A surface that mixes acidic side chains, exposed backbone and small hydrophobic patches poses an awkward chemical problem: a binder has to cover the nonpolar parts while compensating the polar groups for the water they lose. Such a site, on a phosphodiester glycosidase domain-containing protein from Catenulisporales, was the target of a 72-residue minibinder.

Target sequence: MTNTGTGWRLSDADDAGVGYDGEQARRLIGSRFAWATAETWFAADDGRRLGVVTNGARAMVILVNGDDDPGEHLAAFGAEGESCGYILANGQSDTYADRDTVPLDTAGRAVAHLIDHGTWPDDVGVIADRGDPT

Starting binder: RRPRLRAWEARREHERARRENKGNPEALGRVVLDIARGYADDPNYDARIPLDAFRPYLPPEVVAELERRLFQ

Modelled complex:
């Protein structure tokens, strides 16, 4: 039940912040219910950032290797339509295709897996964004 | 641009503001005001949201002043 030394910290904490294991991260993500807590970001010691932006039902899940990396995001291949209500750190509301997001519980599970094992689970899709123009 | 990149860009701006104004909560409060003014023409804009995103890093007196300026 103890932290395995993953090196992931909540980005909003000082450098002395406590590392998170997968279970702690999943619990935090699942507890984000209000507009003011719609997003959760973790930072690894190696410069990676892992983010979850939720609308309460679904989440945009992003992994980047550094400040200038467009990164990758989780996908629900086969999902159709769009959902709105994703609140960005600058106060904007955004809309994403459901194929570019996952259910919130799936987001929490996938983030926990990444933190604990260094990889995404094999049952979620991943879209690499690094080849896209900015 | 692509929506997923916009979320990451917004987060980078948020983190930079906190880093650059670490230890200076009145300056961070001015950043919140600047963000709100920059999006005043967006029909989906809600200034409560950026205030709440920075609230954990602001003392109550700065939050109260922001609420007065943004909502009164």

All structures and outcomes here came from a structure prediction model, and real binding may differ.

In the starting design, which served as the first lead, helix 1 lay against target D12, W41, D67 and L88 to N90. The binder's N-terminal loop and helices 2 and 3 supplied further contacts.

## R1H

R1, at the tip of the binder's N-terminal loop, had no lasting contact with the target. Its replacement by histidine left predicted binding about the same, and the starting design was kept. Histidine found no partner either, and binder Y39 lost its contacts with target N90 at no evident cost.

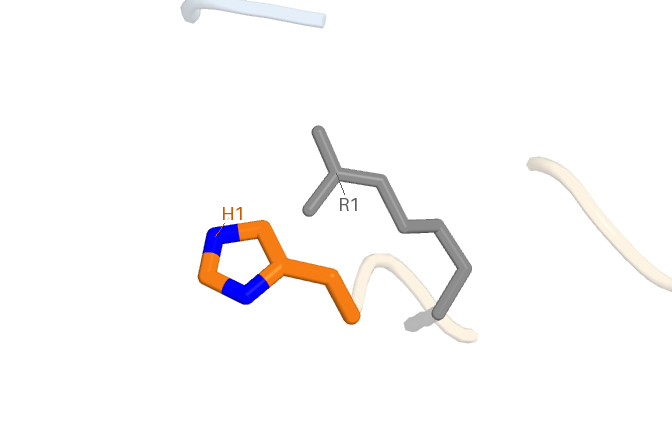
R1H, with the old binder laid onto the new pose, the old side chain gray and the new one orange; target residues, elsewhere blue, are too distant to appear. Dashes in these pictures mark polar contacts in a single prediction; the text follows the consensus of the predictions, so the two can differ.

## G29A/P50L/A53V

Of these three binder residues, G29 in helix 2 and A53 in helix 3 made no steady target contact, while P50 in helix 3 grazed target G91. The mutant came out far ahead in the prediction and became the current lead.

L50 now rested on target N90 and V53 on target A89. Binder H14 and Y45 also closed on N90, with Y45 hydrogen-bonding to its backbone. Fuller enclosure of this target loop probably helped, as may steadier helices, but no single replacement could be credited.

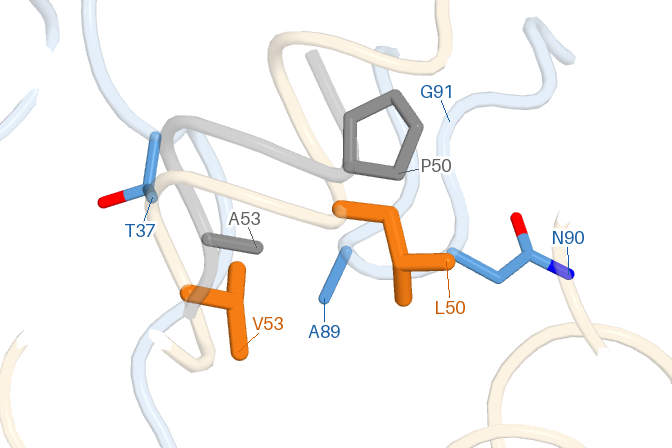
P50L and A53V beside target T37, A89, N90 and G91.

## Y57N

Asparagine replaced binder Y57, a loop residue hydrogen-bonded to the backbone of target D12. This mutant was predicted to bind more weakly than the current lead and was dropped. N57 made no regular contact, presumably being too short to span the gap.

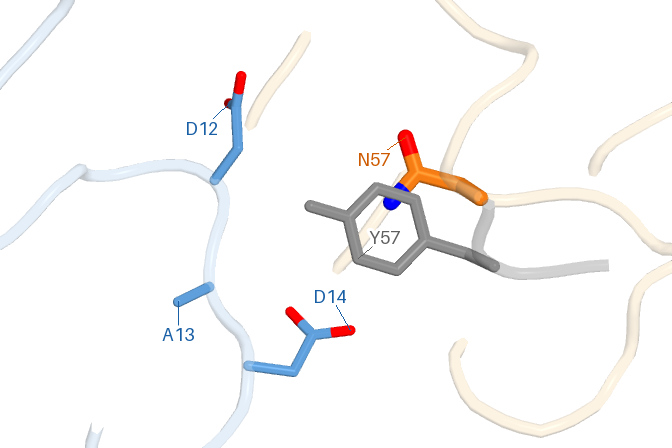
Y57N near target D12, A13 and D14.

## R11G

In helix 1, binder R11 formed a salt bridge with target D12 and lay against target W41. Glycine here put the mutant far behind in the prediction, so arginine stayed. No reliable bound arrangement emerged. The likely cause was the loss of both charge pairing and packing, perhaps compounded by glycine's tendency to loosen helices.

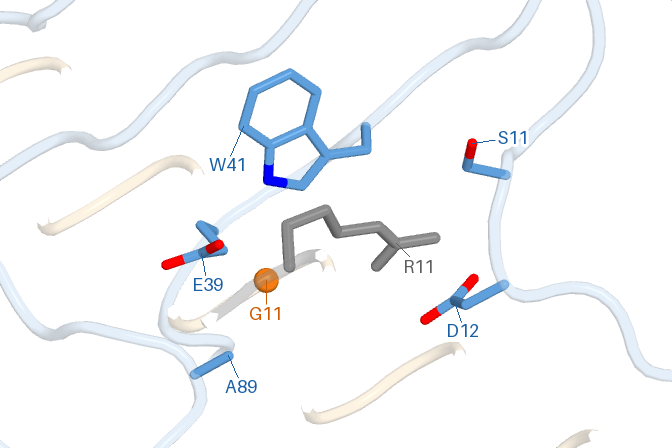
R11G among target D12, E39, W41 and A89.

## Y45H

Binder Y45, in a loop, hydrogen-bonded to the backbone of target N90 and covered N90 to Q92. With histidine in its place, the design was predicted to bind more tightly and became the current lead.

H45 kept the hydrogen bond and the packing against target G91 and Q92. Elsewhere, the backbone of binder A7 gained a hydrogen bond to target Y96, and binder A10 met target L88. The smaller ring may have let the binder settle better while preserving the polar link.

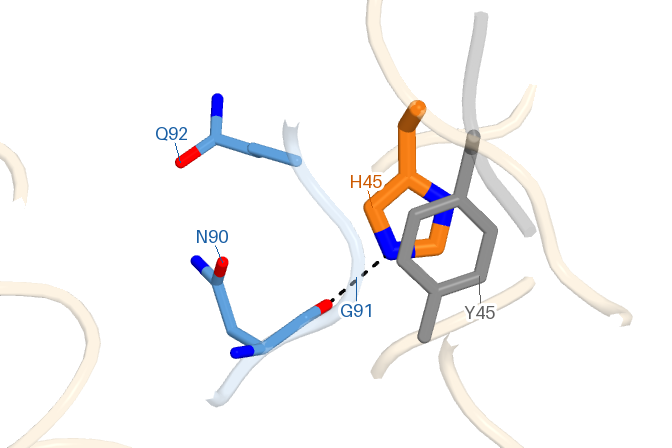
Y45H alongside target N90, G91 and Q92.

## I49P

Proline was placed in helix 3 at binder I49, which had touched target W35 and I87. The mutant fell far behind the current lead in the prediction and was discarded. P49 met target T37 and I87, but the binder shifted, and its L5 left target M60, I62 and H73. Proline lacks isoleucine's reach and constrains the backbone, and either property could have changed how the helix sat.

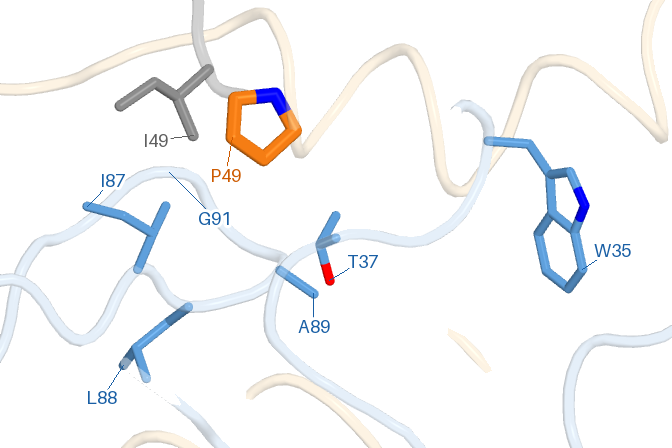
I49P with target W35, T37 and I87.

## A10S/H45L/V53W

Before these replacements, binder A10 touched target L88 and N90, H45 hydrogen-bonded to the target's N90 backbone, and binder V53 rested on target A89. Much weaker binding was predicted for the mutant, and none of the three was retained.

S10 only brushed N90, L45 lay against target G91 and Q92 without the hydrogen bond, and W53 remained on A89. Lost packing and lost hydrogen bonding were both plausible causes, which this mutant could not separate.

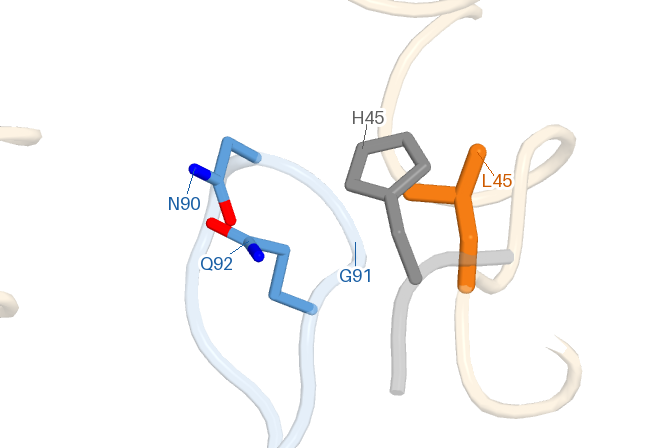
H45L against target N90, G91 and Q92.

## Y57L

Binder Y57, which in the current lead leaned on target D12, was changed to leucine. The mutant came out behind in the prediction, and tyrosine was kept. L57 scarcely reached target D14. Since neither asparagine nor leucine matched it, tyrosine's long aromatic side chain seemed to matter more than polarity or hydrophobicity alone.

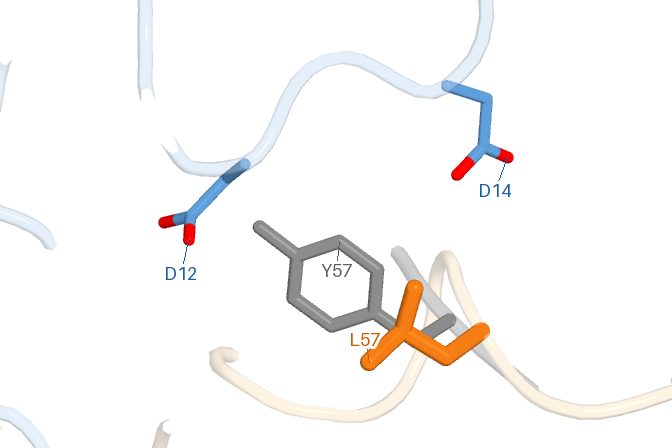
Y57L near target D12 and D14.

## D42E

The binder's loop residue D42 hydrogen-bonded to target Q92, and glutamate lengthened it by one methylene group. Predicted binding was much weaker, so the current lead stood. E42 had no steady partner, and binder L5 lost its packing on target M60, I62 and H73. With charge unchanged, the hydrogen bond apparently depended on aspartate's geometry.

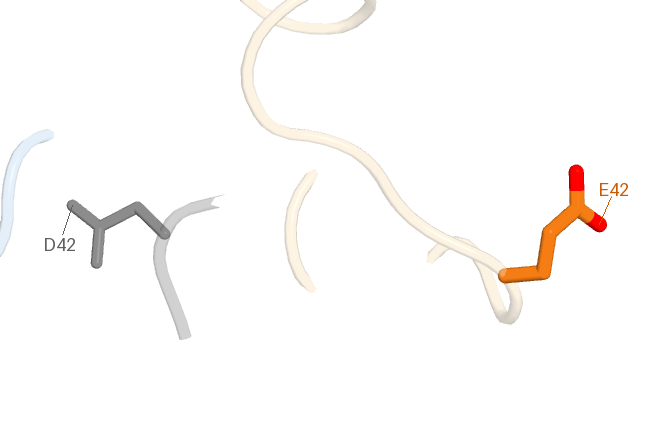
D42E, with the old binder laid onto the new pose and no target residue near enough to draw.

## A7P

Binder A7, at the start of helix 1, made a backbone hydrogen bond to target Y96. The proline mutant came out ahead in the prediction and took over as the current lead.

P7 traded that bond for packing against target I62 and L88. The preceding binder loop rearranged: L5 left target M60, I62 and H73, while R4 gained a salt bridge to target D94 and a hydrogen bond to the backbone of target S93. Proline is generally well tolerated where a helix begins, and its ring probably suited this nonpolar patch.

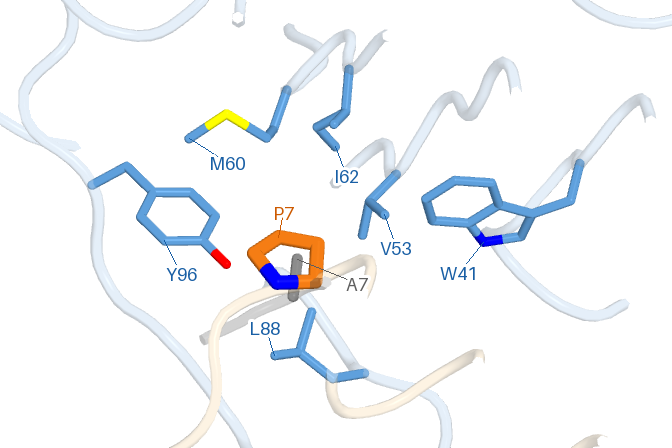
A7P among target W41, I62, L88 and Y96.

## R6W

Tryptophan replaced binder R6, a loop residue in glancing contact with target P70, L88 and D129. The mutant was predicted to bind more weakly and was set aside. W6 merely grazed L88, and binder W8 lost its packing against target D67. The large ring seemed to add bulk without finding a surface to cover.

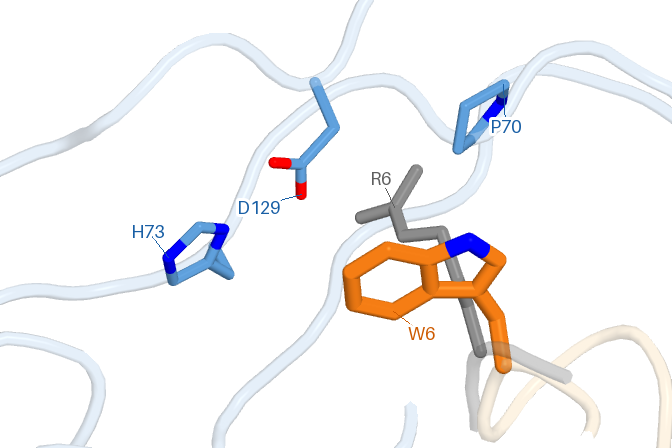
R6W near target P70, H73 and D129.

## L50H

Binder L50 lay against target N90. Histidine at this helix 3 position left the mutant behind in the prediction, so leucine remained. H50 kept the packing and even added a hydrogen bond to the N90 backbone, so the contacts did not explain the result. Stripping water from the polar ring may have cost more than the bond returned.

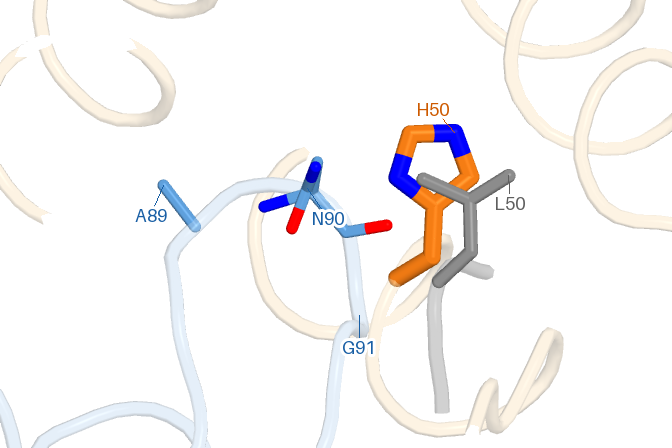
L50H beside target A89, N90 and G91.

## H45L

Leucine, this time alone, replaced binder H45, which hydrogen-bonded to the backbone of target N90 and touched target G91. The mutant was predicted to bind far more weakly and was not kept. L45 held no steady contact, and binder R11 lost its salt bridge to target D12. Tyrosine and histidine can both donate a side-chain hydrogen bond, and leucine's inability to do so was the likely difference.

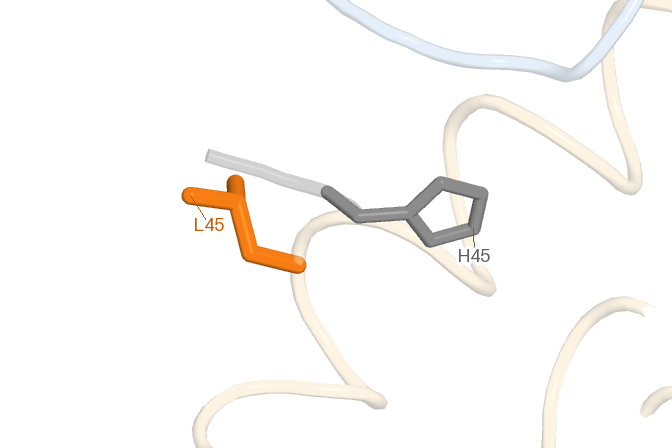
H45L, with the old binder overlaid on the new pose and no target residue within drawing range.

## L5P/P7E/R11Y

The backbone of binder L5 hydrogen-bonded to target Q92, and P7 covered target I62 and L88. Binder R11 paired with target D12 and E39 while lying against target W41 and A89. Replacing all three sent the mutant far behind in the prediction, leaving the current lead in place.

The binder shifted, with P5 only skimming target Y96 and E7 close to the like charge of target D94. Y11 packed against target E39, W41 and L88 and hydrogen-bonded to W41, but formed no salt bridges. Poorer charge matching probably contributed, although each replacement's share was unknown.

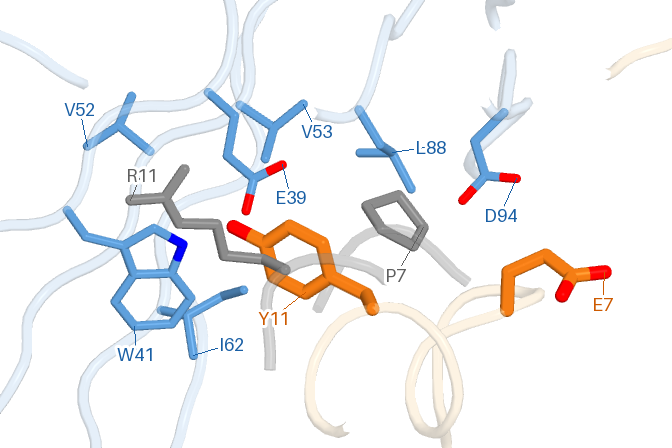
R11Y and P7E, with the old binder laid onto the new pose, among target E39, W41, I62, L88 and D94.

## R6Y

Binder R6, lightly touching target P70, L88 and D129, was changed to tyrosine. The mutant was about level with the current lead in the prediction and was not adopted. Y6 brushed target L88 and P133. Binder W8 again lost its packing on target D67, so that loss alone was unlikely to explain the tryptophan result. A new hydrogen bond from binder E15 to target S11 may have compensated here.

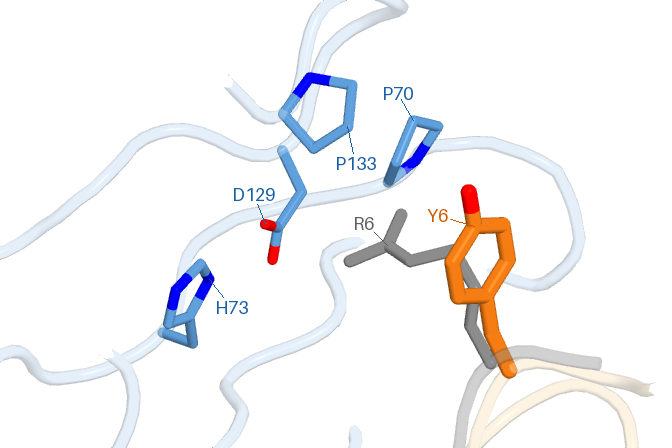
R6Y near target P70, H73, D129 and P133.

## E13R

This replacement reversed the charge of binder E13, a helix 1 residue that only grazed target N90. Binding was predicted to be far weaker, and glutamate stayed. R13 found no steady partner, while the salt bridges from binder R11 to target E39 and from binder R12 to target D68 disappeared. Another positive charge may have unsettled an already arginine-rich helix.

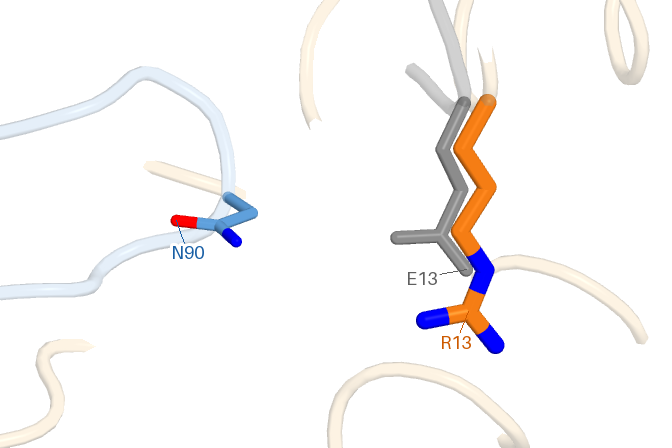
E13R beside target N90.

## R18N

Farther along helix 1, binder R18 formed a salt bridge with target D12. Asparagine made little difference to predicted binding, and the current lead was retained. N18 had no lasting contact, which suggested that the bridge was dispensable, perhaps because binder R11 also paired with D12.

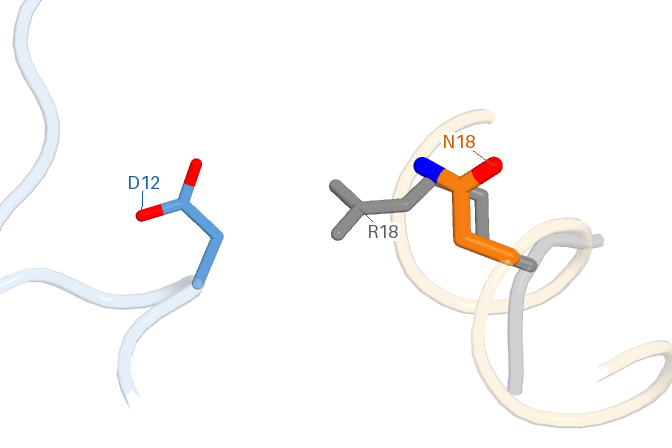
R18N near target D12.

## What the site favored

The best design overall carried A7P/G29A/Y45H/P50L/A53V and was predicted to bind far more tightly than the starting binder.

Final sequence: RRPRLRPWEARREHERARRENKGNPEALARVVLDIARGYADDPNHDARILLDVFRPYLPPEVVAELERRLFQ

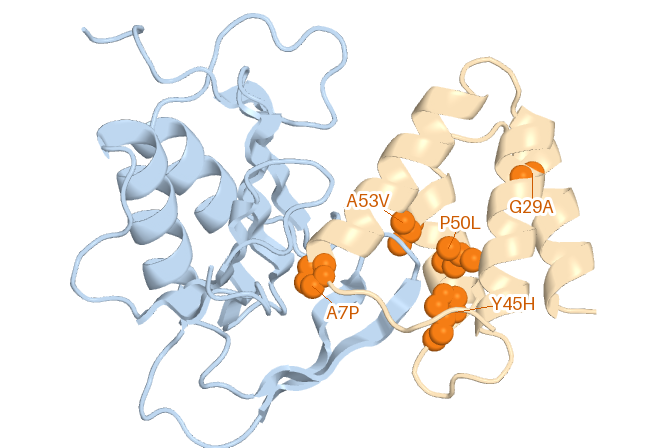
The final complex, with the target pale blue, the binder pale orange and side chains that differ from the start as orange spheres.

The predictions favored a helix 1 that combined nonpolar packing with well-placed positive charge. Proline at binder position 7 covered target I62 and L88, and arginine at 11 paired with target D12 and E39 while resting on W41. Binder R4, W8 and R12 also held the interface but were never varied.

Around target I87 to Q92, the predictions preferred a binder with a hydrogen-bond donor at 45, histidine above tyrosine, the short aspartate at 42, and aliphatic side chains at 49 and 50. Valine at 53 fitted this pattern but was never tested alone. Near target D12, tyrosine was favored at binder position 57.

The predictions argued against removing the arginine at binder position 11, reversing the charge at 13, lengthening 42, shortening 57, and placing tryptophan at 6, leucine at 45, proline at 49 or histidine at 50. Location appeared to count as much as residue type: proline helped at 7 and hurt at 49, and of two arginines paired with the same target aspartate, only R18 could be replaced without an evident predicted cost.